An exposed leucine, set just past two glutamates, marks the binding site on the target, a DUF2188 domain-containing protein from Bacillus. It belongs to a stretch of largely hydrophobic strand residues near an acidic helix and loop. All structures and binding outcomes here are computed predictions, and none comes from an assay.

Target sequence: MSKNNELWMVYEHELGLIGVYDNEDEANLAYERTKDNLNEDTQINENEIYGDERVILAKVKKDYHSFDTEELEMKENDNGIEEKSDATLWDFKEDTYK

Starting design, a 63-residue minibinder: GNSEKIKAYQLARVKKIIPELQELLKKVYDDEPKVLSNRDKVKIIKLIRYLKENEDIVKLYLQ

The binder's first helix lays I6, Y9 and R13 along target residues L15 to D22. Its second helix presents V42, I45, R49 and E53 to the target helix, while K46 and Y50 reach that leucine, target L15. Each candidate edits the baseline, the best design so far.

## Candidate 1: K43N/E53D

The K43N/E53D variant's predicted binding parallels the baseline's. On the second helix, N43 keeps the lysine's contact with target E14 and adds a hydrogen bond, while D53 trades a hydrogen bond to target N37 for a salt bridge with R33. Binder R13 and K46 lose polar links to target L17 and E14, respectively, perhaps offsetting any gain. Neither edit is kept.

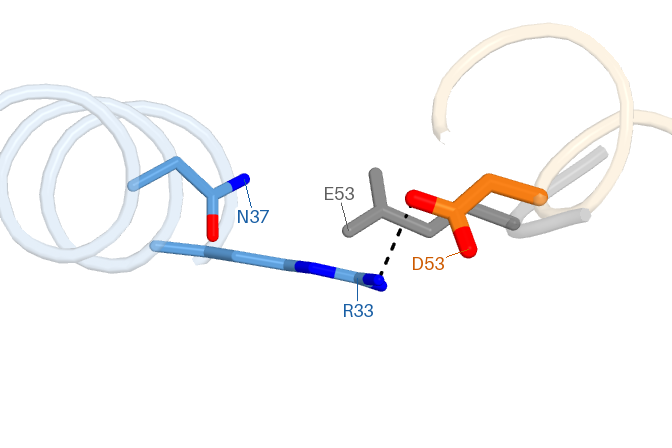
E53D beside target R33 and N37, with the old side chain gray, the new one orange and target residues blue. In every panel, a dashed line is a polar contact in that particular model; some don't hold up in repeat predictions, and the text doesn't count them.

## Candidate 2: I45R

The prediction flags I45R as possibly neutral for affinity. This second-helix isoleucine rests against target I44, and arginine retains that contact while pairing with target E40 and D41. Exposed salt bridges often barely repay the cost of shedding water, which may apply here. I45 stays.

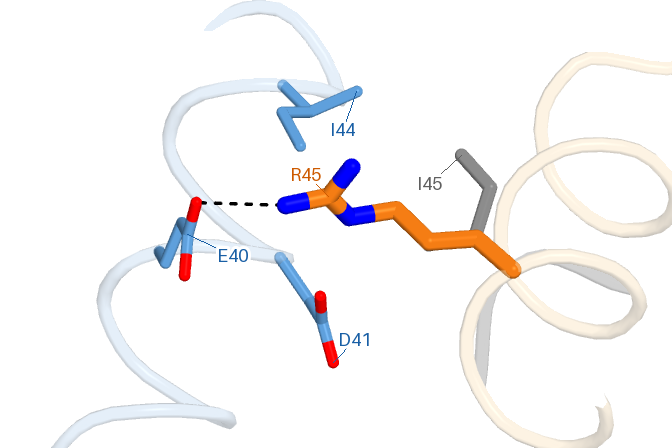
I45R with target E40, D41 and I44.

## Candidate 3: Y50R

With Y50R, predicted binding worsens. The second-helix tyrosine lies against target L15 and I18 and hydrogen-bonds to the I18 backbone. Arginine cannot be placed reliably, so its contacts are uncertain, but an aromatic ring plausibly suits this hydrophobic patch better. Y50 stays.

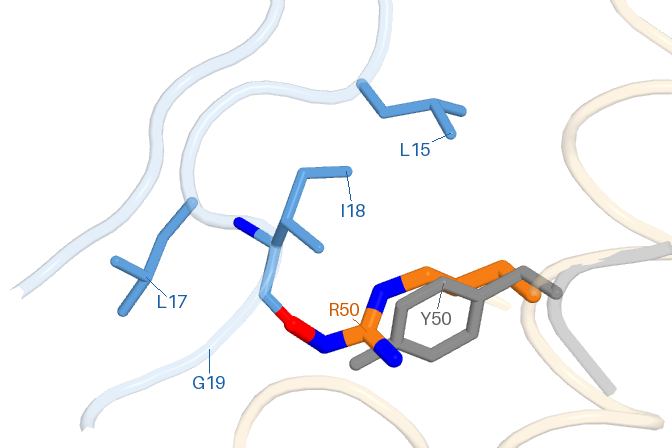
Y50R with target L15, L17, I18 and G19.

## Candidate 4: Q10H

According to the prediction, Q10H binds about as well as the baseline. On the first helix, glutamine only grazes the target strand, whereas histidine meets target G19 and Y21 and hydrogen-bonds to the V20 backbone. Binder N2 meanwhile loses contact with target L7. The edit is dropped.

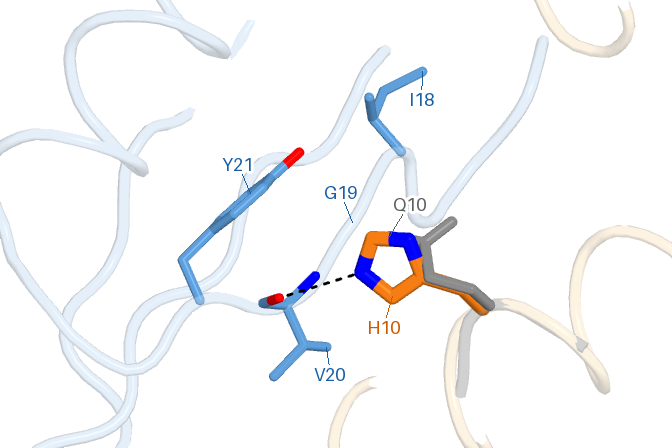
Q10H with target I18, G19, V20 and Y21.

## Candidate 5: E53Q

The E53Q variant's modelled binding matches the baseline's. Glutamine gives up the hydrogen bond to target N37 and only brushes that residue and R33, suggesting that the bond contributes little. E53 stays.

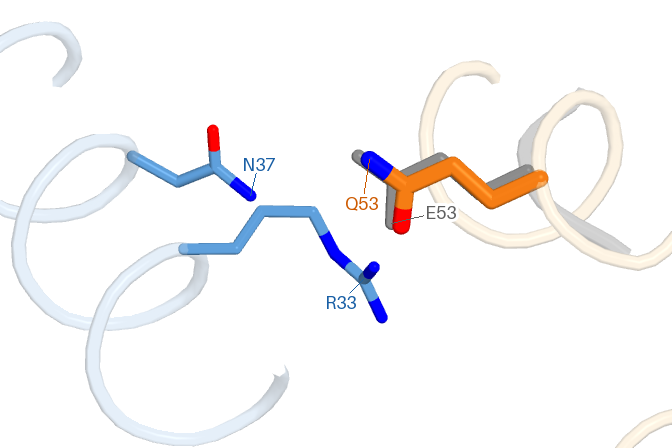
E53Q with target R33 and N37.

## Candidate 6: I6K

I6K registers as a possible tie in computed affinity. Like isoleucine, lysine leans on target V20 and Y21, but it exchanges contact with D22 for a salt bridge to target E26. Binder R13 also loses its bond to the target L17 backbone. The baseline is unchanged.

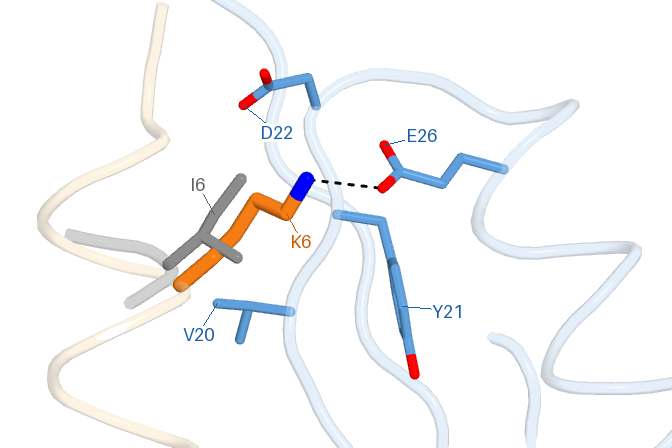
I6K with target V20, Y21, D22 and E26.

## Candidate 7: N38K

For N38K, predicted binding improves. The second-helix asparagine scarcely reaches target N45, while lysine settles against it and forms salt bridges with target E46 and E48. A longer, positive side chain appears to suit this acidic loop, even though binder R13 loses its bond to the target L17 backbone. N38K enters the baseline.

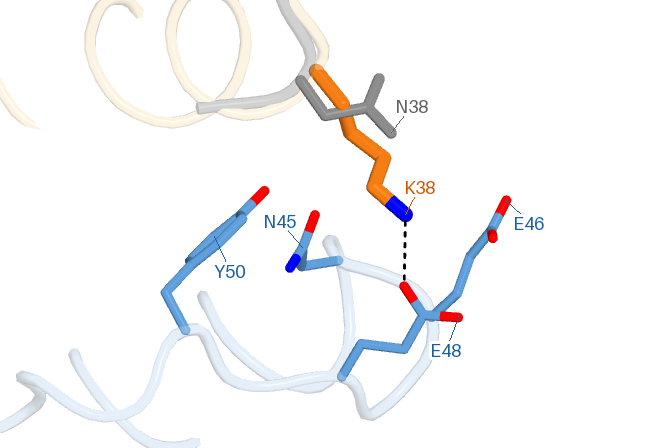
N38K with target N45, E46, E48 and Y50.

## Candidate 8: K43M/E53K

The K43M/E53K variant is predicted to bind worse than the baseline. Methionine preserves contact with target E14, but E53, which now pairs with target R33, gives way to a positive charge beside that arginine. Binder L47 also loses contact with target L15. Repulsion is a plausible cause, although neither edit is tested alone. Both are discarded.

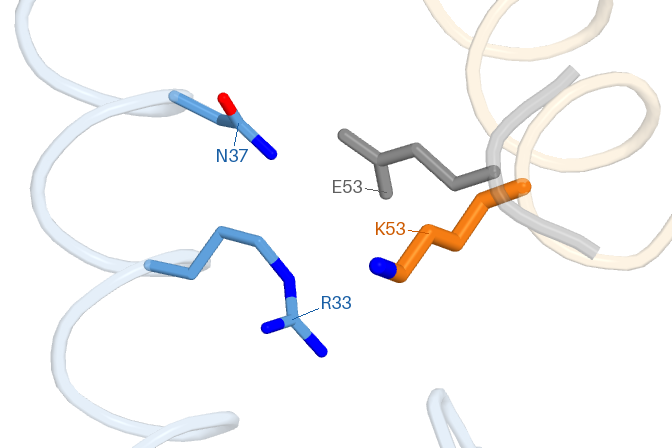
E53K with target R33 and N37.

## Candidate 9: R13Q

The R13Q variant outperforms the baseline in predicted binding. The baseline's arginine touches target L17 and hydrogen-bonds to the L15 backbone. Glutamine does both and restores the bond to the L17 backbone, while binder I6 gains contact with target L7. An amide can both donate and accept hydrogen bonds, which may suit this exposed backbone. R13Q is carried forward.

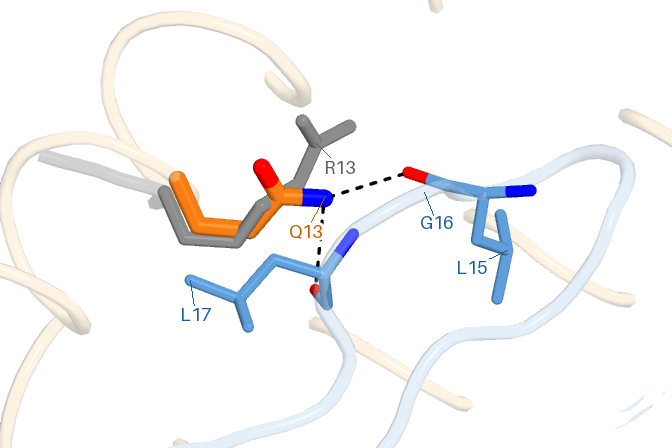
R13Q with target L15, G16 and L17.

## Candidate 10: K46E

The prediction flags K46E for a possible affinity loss. Lysine forms salt bridges with target E12 and E14. Glutamate forfeits both and puts negative charge near target E12 and D41, probably causing repulsion. Elsewhere, binder K43 gains a salt bridge to target E14, and binder K38 loses contact with target N45. K46 stays.

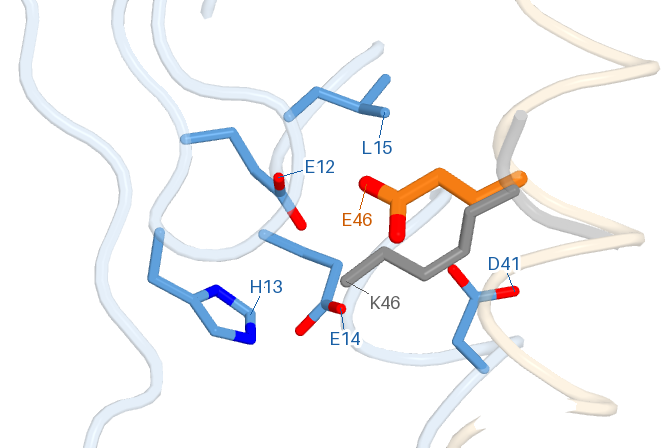
K46E with target E12, E14, L15 and D41.

## Candidate 11: Y9R

With Y9R, computed binding worsens. Tyrosine covers target L17 and V20 and hydrogen-bonds to D63, whereas arginine keeps only the V20 contact. Binder K5 also loses its salt bridge to target D63. A charged group may be poorly suited to this hydrophobic surface, and the edit is dropped.

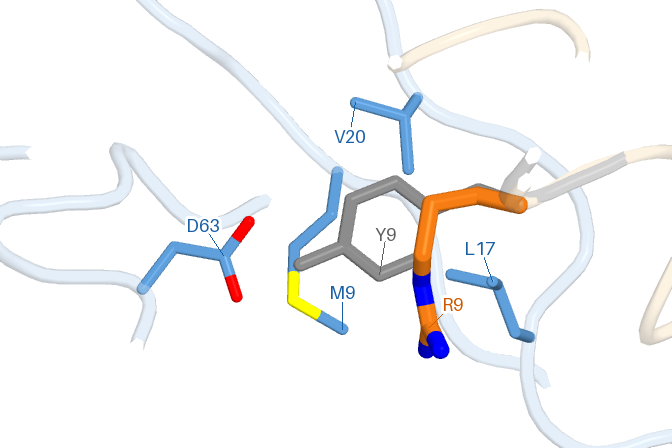
Y9R with target M9, L17, V20 and D63.

## Candidate 12: K16L

According to the prediction, K16L binds much as the baseline does. The first-helix lysine hydrogen-bonds to the target L15 backbone, and leucine makes no lasting contact, so that bond seems dispensable. K16 stays.

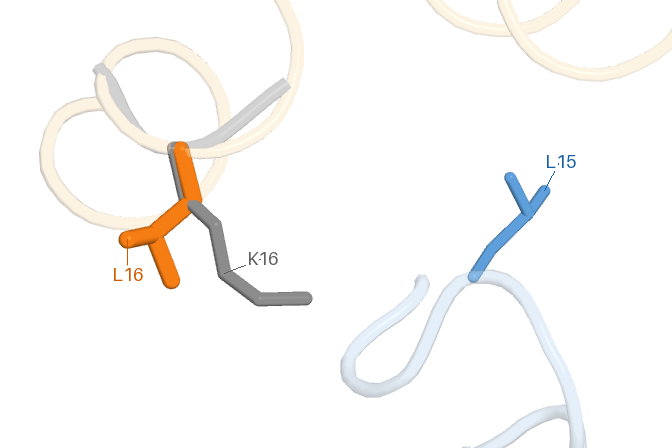
K16L with target L15.

## Candidate 13: V42L

The V42L variant's modelled binding surpasses the baseline's. Valine sits against D41 and N45 on the target helix, and leucine keeps both while also reaching target I44. The extra carbon probably fills the space between the helices better. V42L joins the baseline.

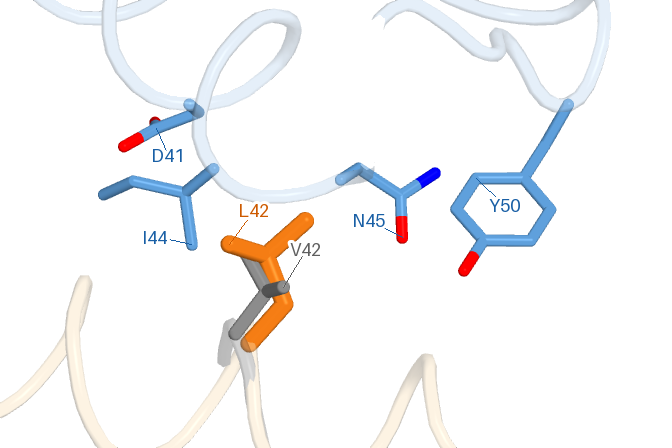
V42L with target D41, I44, N45 and Y50.

## Candidate 14: L42V/E53L

L42V/E53L registers as a possible loss of computed affinity. Returning to valine removes the contact with target I44, while L53 surrenders a salt bridge to target R33 and a hydrogen bond to N37. Undoing the previous gain could explain the result by itself, leaving the role of E53L unclear. Neither edit is kept.

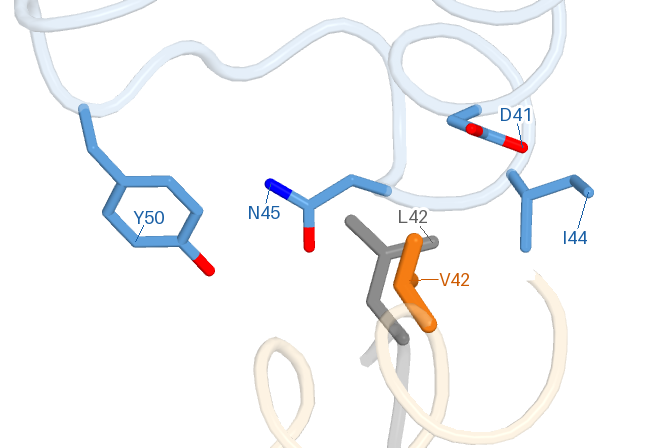
L42V with target D41, I44, N45 and Y50.

## Candidate 15: K41R

For K41R, predicted binding holds. Neither side chain at this second-helix position touches the target consistently, which fits the lack of effect. The binder keeps K41.

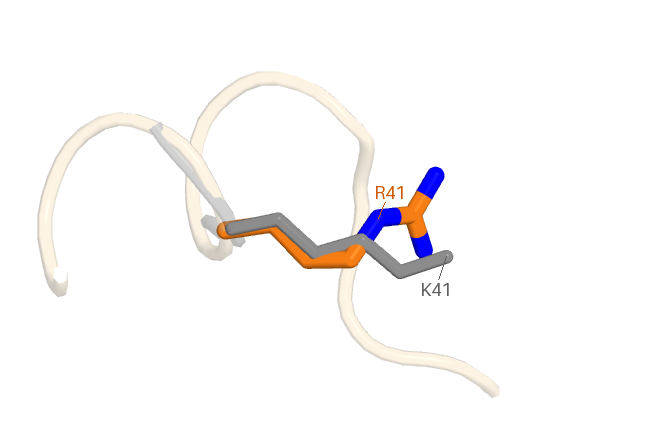
K41R, with no target residue near enough to draw.

## Candidate 16: Y9M/Q13I

The Y9M/Q13I variant is predicted to bind better than the baseline. Methionine keeps contact with target V20 but loses the tyrosine's contacts with target M9, L17 and D63. Isoleucine gives up glutamine's backbone hydrogen bonds and spreads across target L17, I18 and G19.

Elsewhere, binder Q10 gains a hydrogen bond to the target V20 backbone, and binder K46 shifts a salt bridge from target E14 to D41 while resting against E14. Binder N2 and Y50 lose contact with target L7 and L15, respectively. Hydrophobic coverage of the strand may outweigh the losses, but neither edit can be credited alone. Both are carried forward.

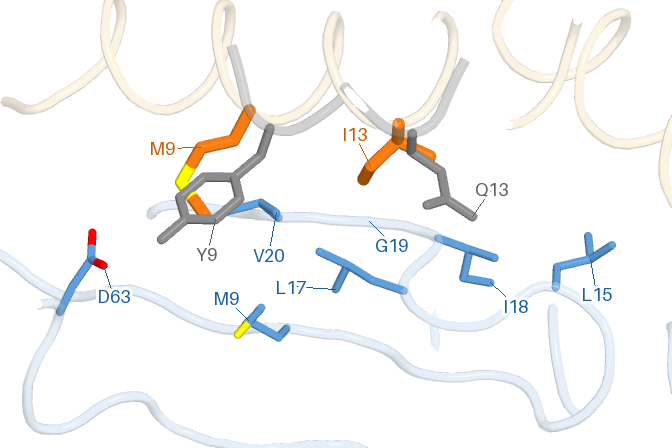
Y9M/Q13I with target M9, L15, L17, I18, G19, V20 and D63.

## Candidate 17: R49T

The R49T variant underperforms the baseline in predicted binding. Arginine lies along target N37 and pairs with D41, whereas threonine hardly reaches N37. Binder K38 gains a hydrogen bond to target N45 but loses its salt bridge to E48. Lost reach and charge probably explain the decline. R49 stays.

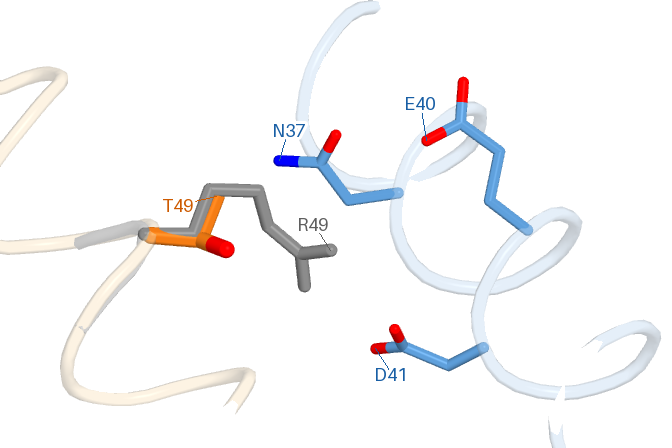
R49T with target N37, E40 and D41.

## What this target wants

The best design is candidate 16, which carries Y9M/R13I/N38K/V42L relative to the start. It is predicted to bind far better than the starting design, and its interface is modelled with confidence.

Final sequence: GNSEKIKAMQLAIVKKIIPELQELLKKVYDDEPKVLSKRDKLKIIKLIRYLKENEDIVKLYLQ

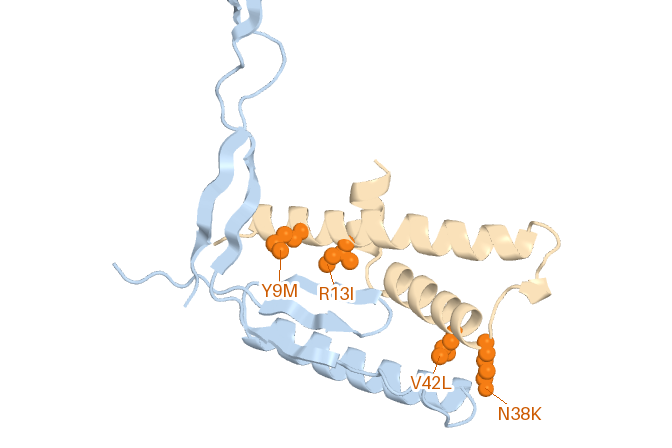
The final complex, with the target pale blue, the binder pale orange and side chains that differ from the start as orange spheres.

Along the target strand, the predictions favor hydrophobic coverage backed by hydrogen bonds to the backbone. Binder I6, the M9 and I13 pair, and the aromatic Y50 supply the coverage, while Q10 and Y50 bond to the backbone. Against the target helix, they prefer leucine to valine at binder position 42, where it reaches target I44.

Around these contacts, the predictions favor long, positive side chains facing acidic groups: binder K38 at target E46 and E48, binder K46 at target E12 and D41, and binder R49 at target D41. Binder K5 and R39 also form salt bridges, though no edit tests them. New salt bridges at binder positions 6 and 45 bring no clear predicted benefit.

The predictions disfavor arginine at binder positions 9 and 50, negative charge at 46 and a short threonine at 49. Position 53 tolerates glutamate or glutamine, but a paired edit suggests avoiding positive charge there, beside target R33.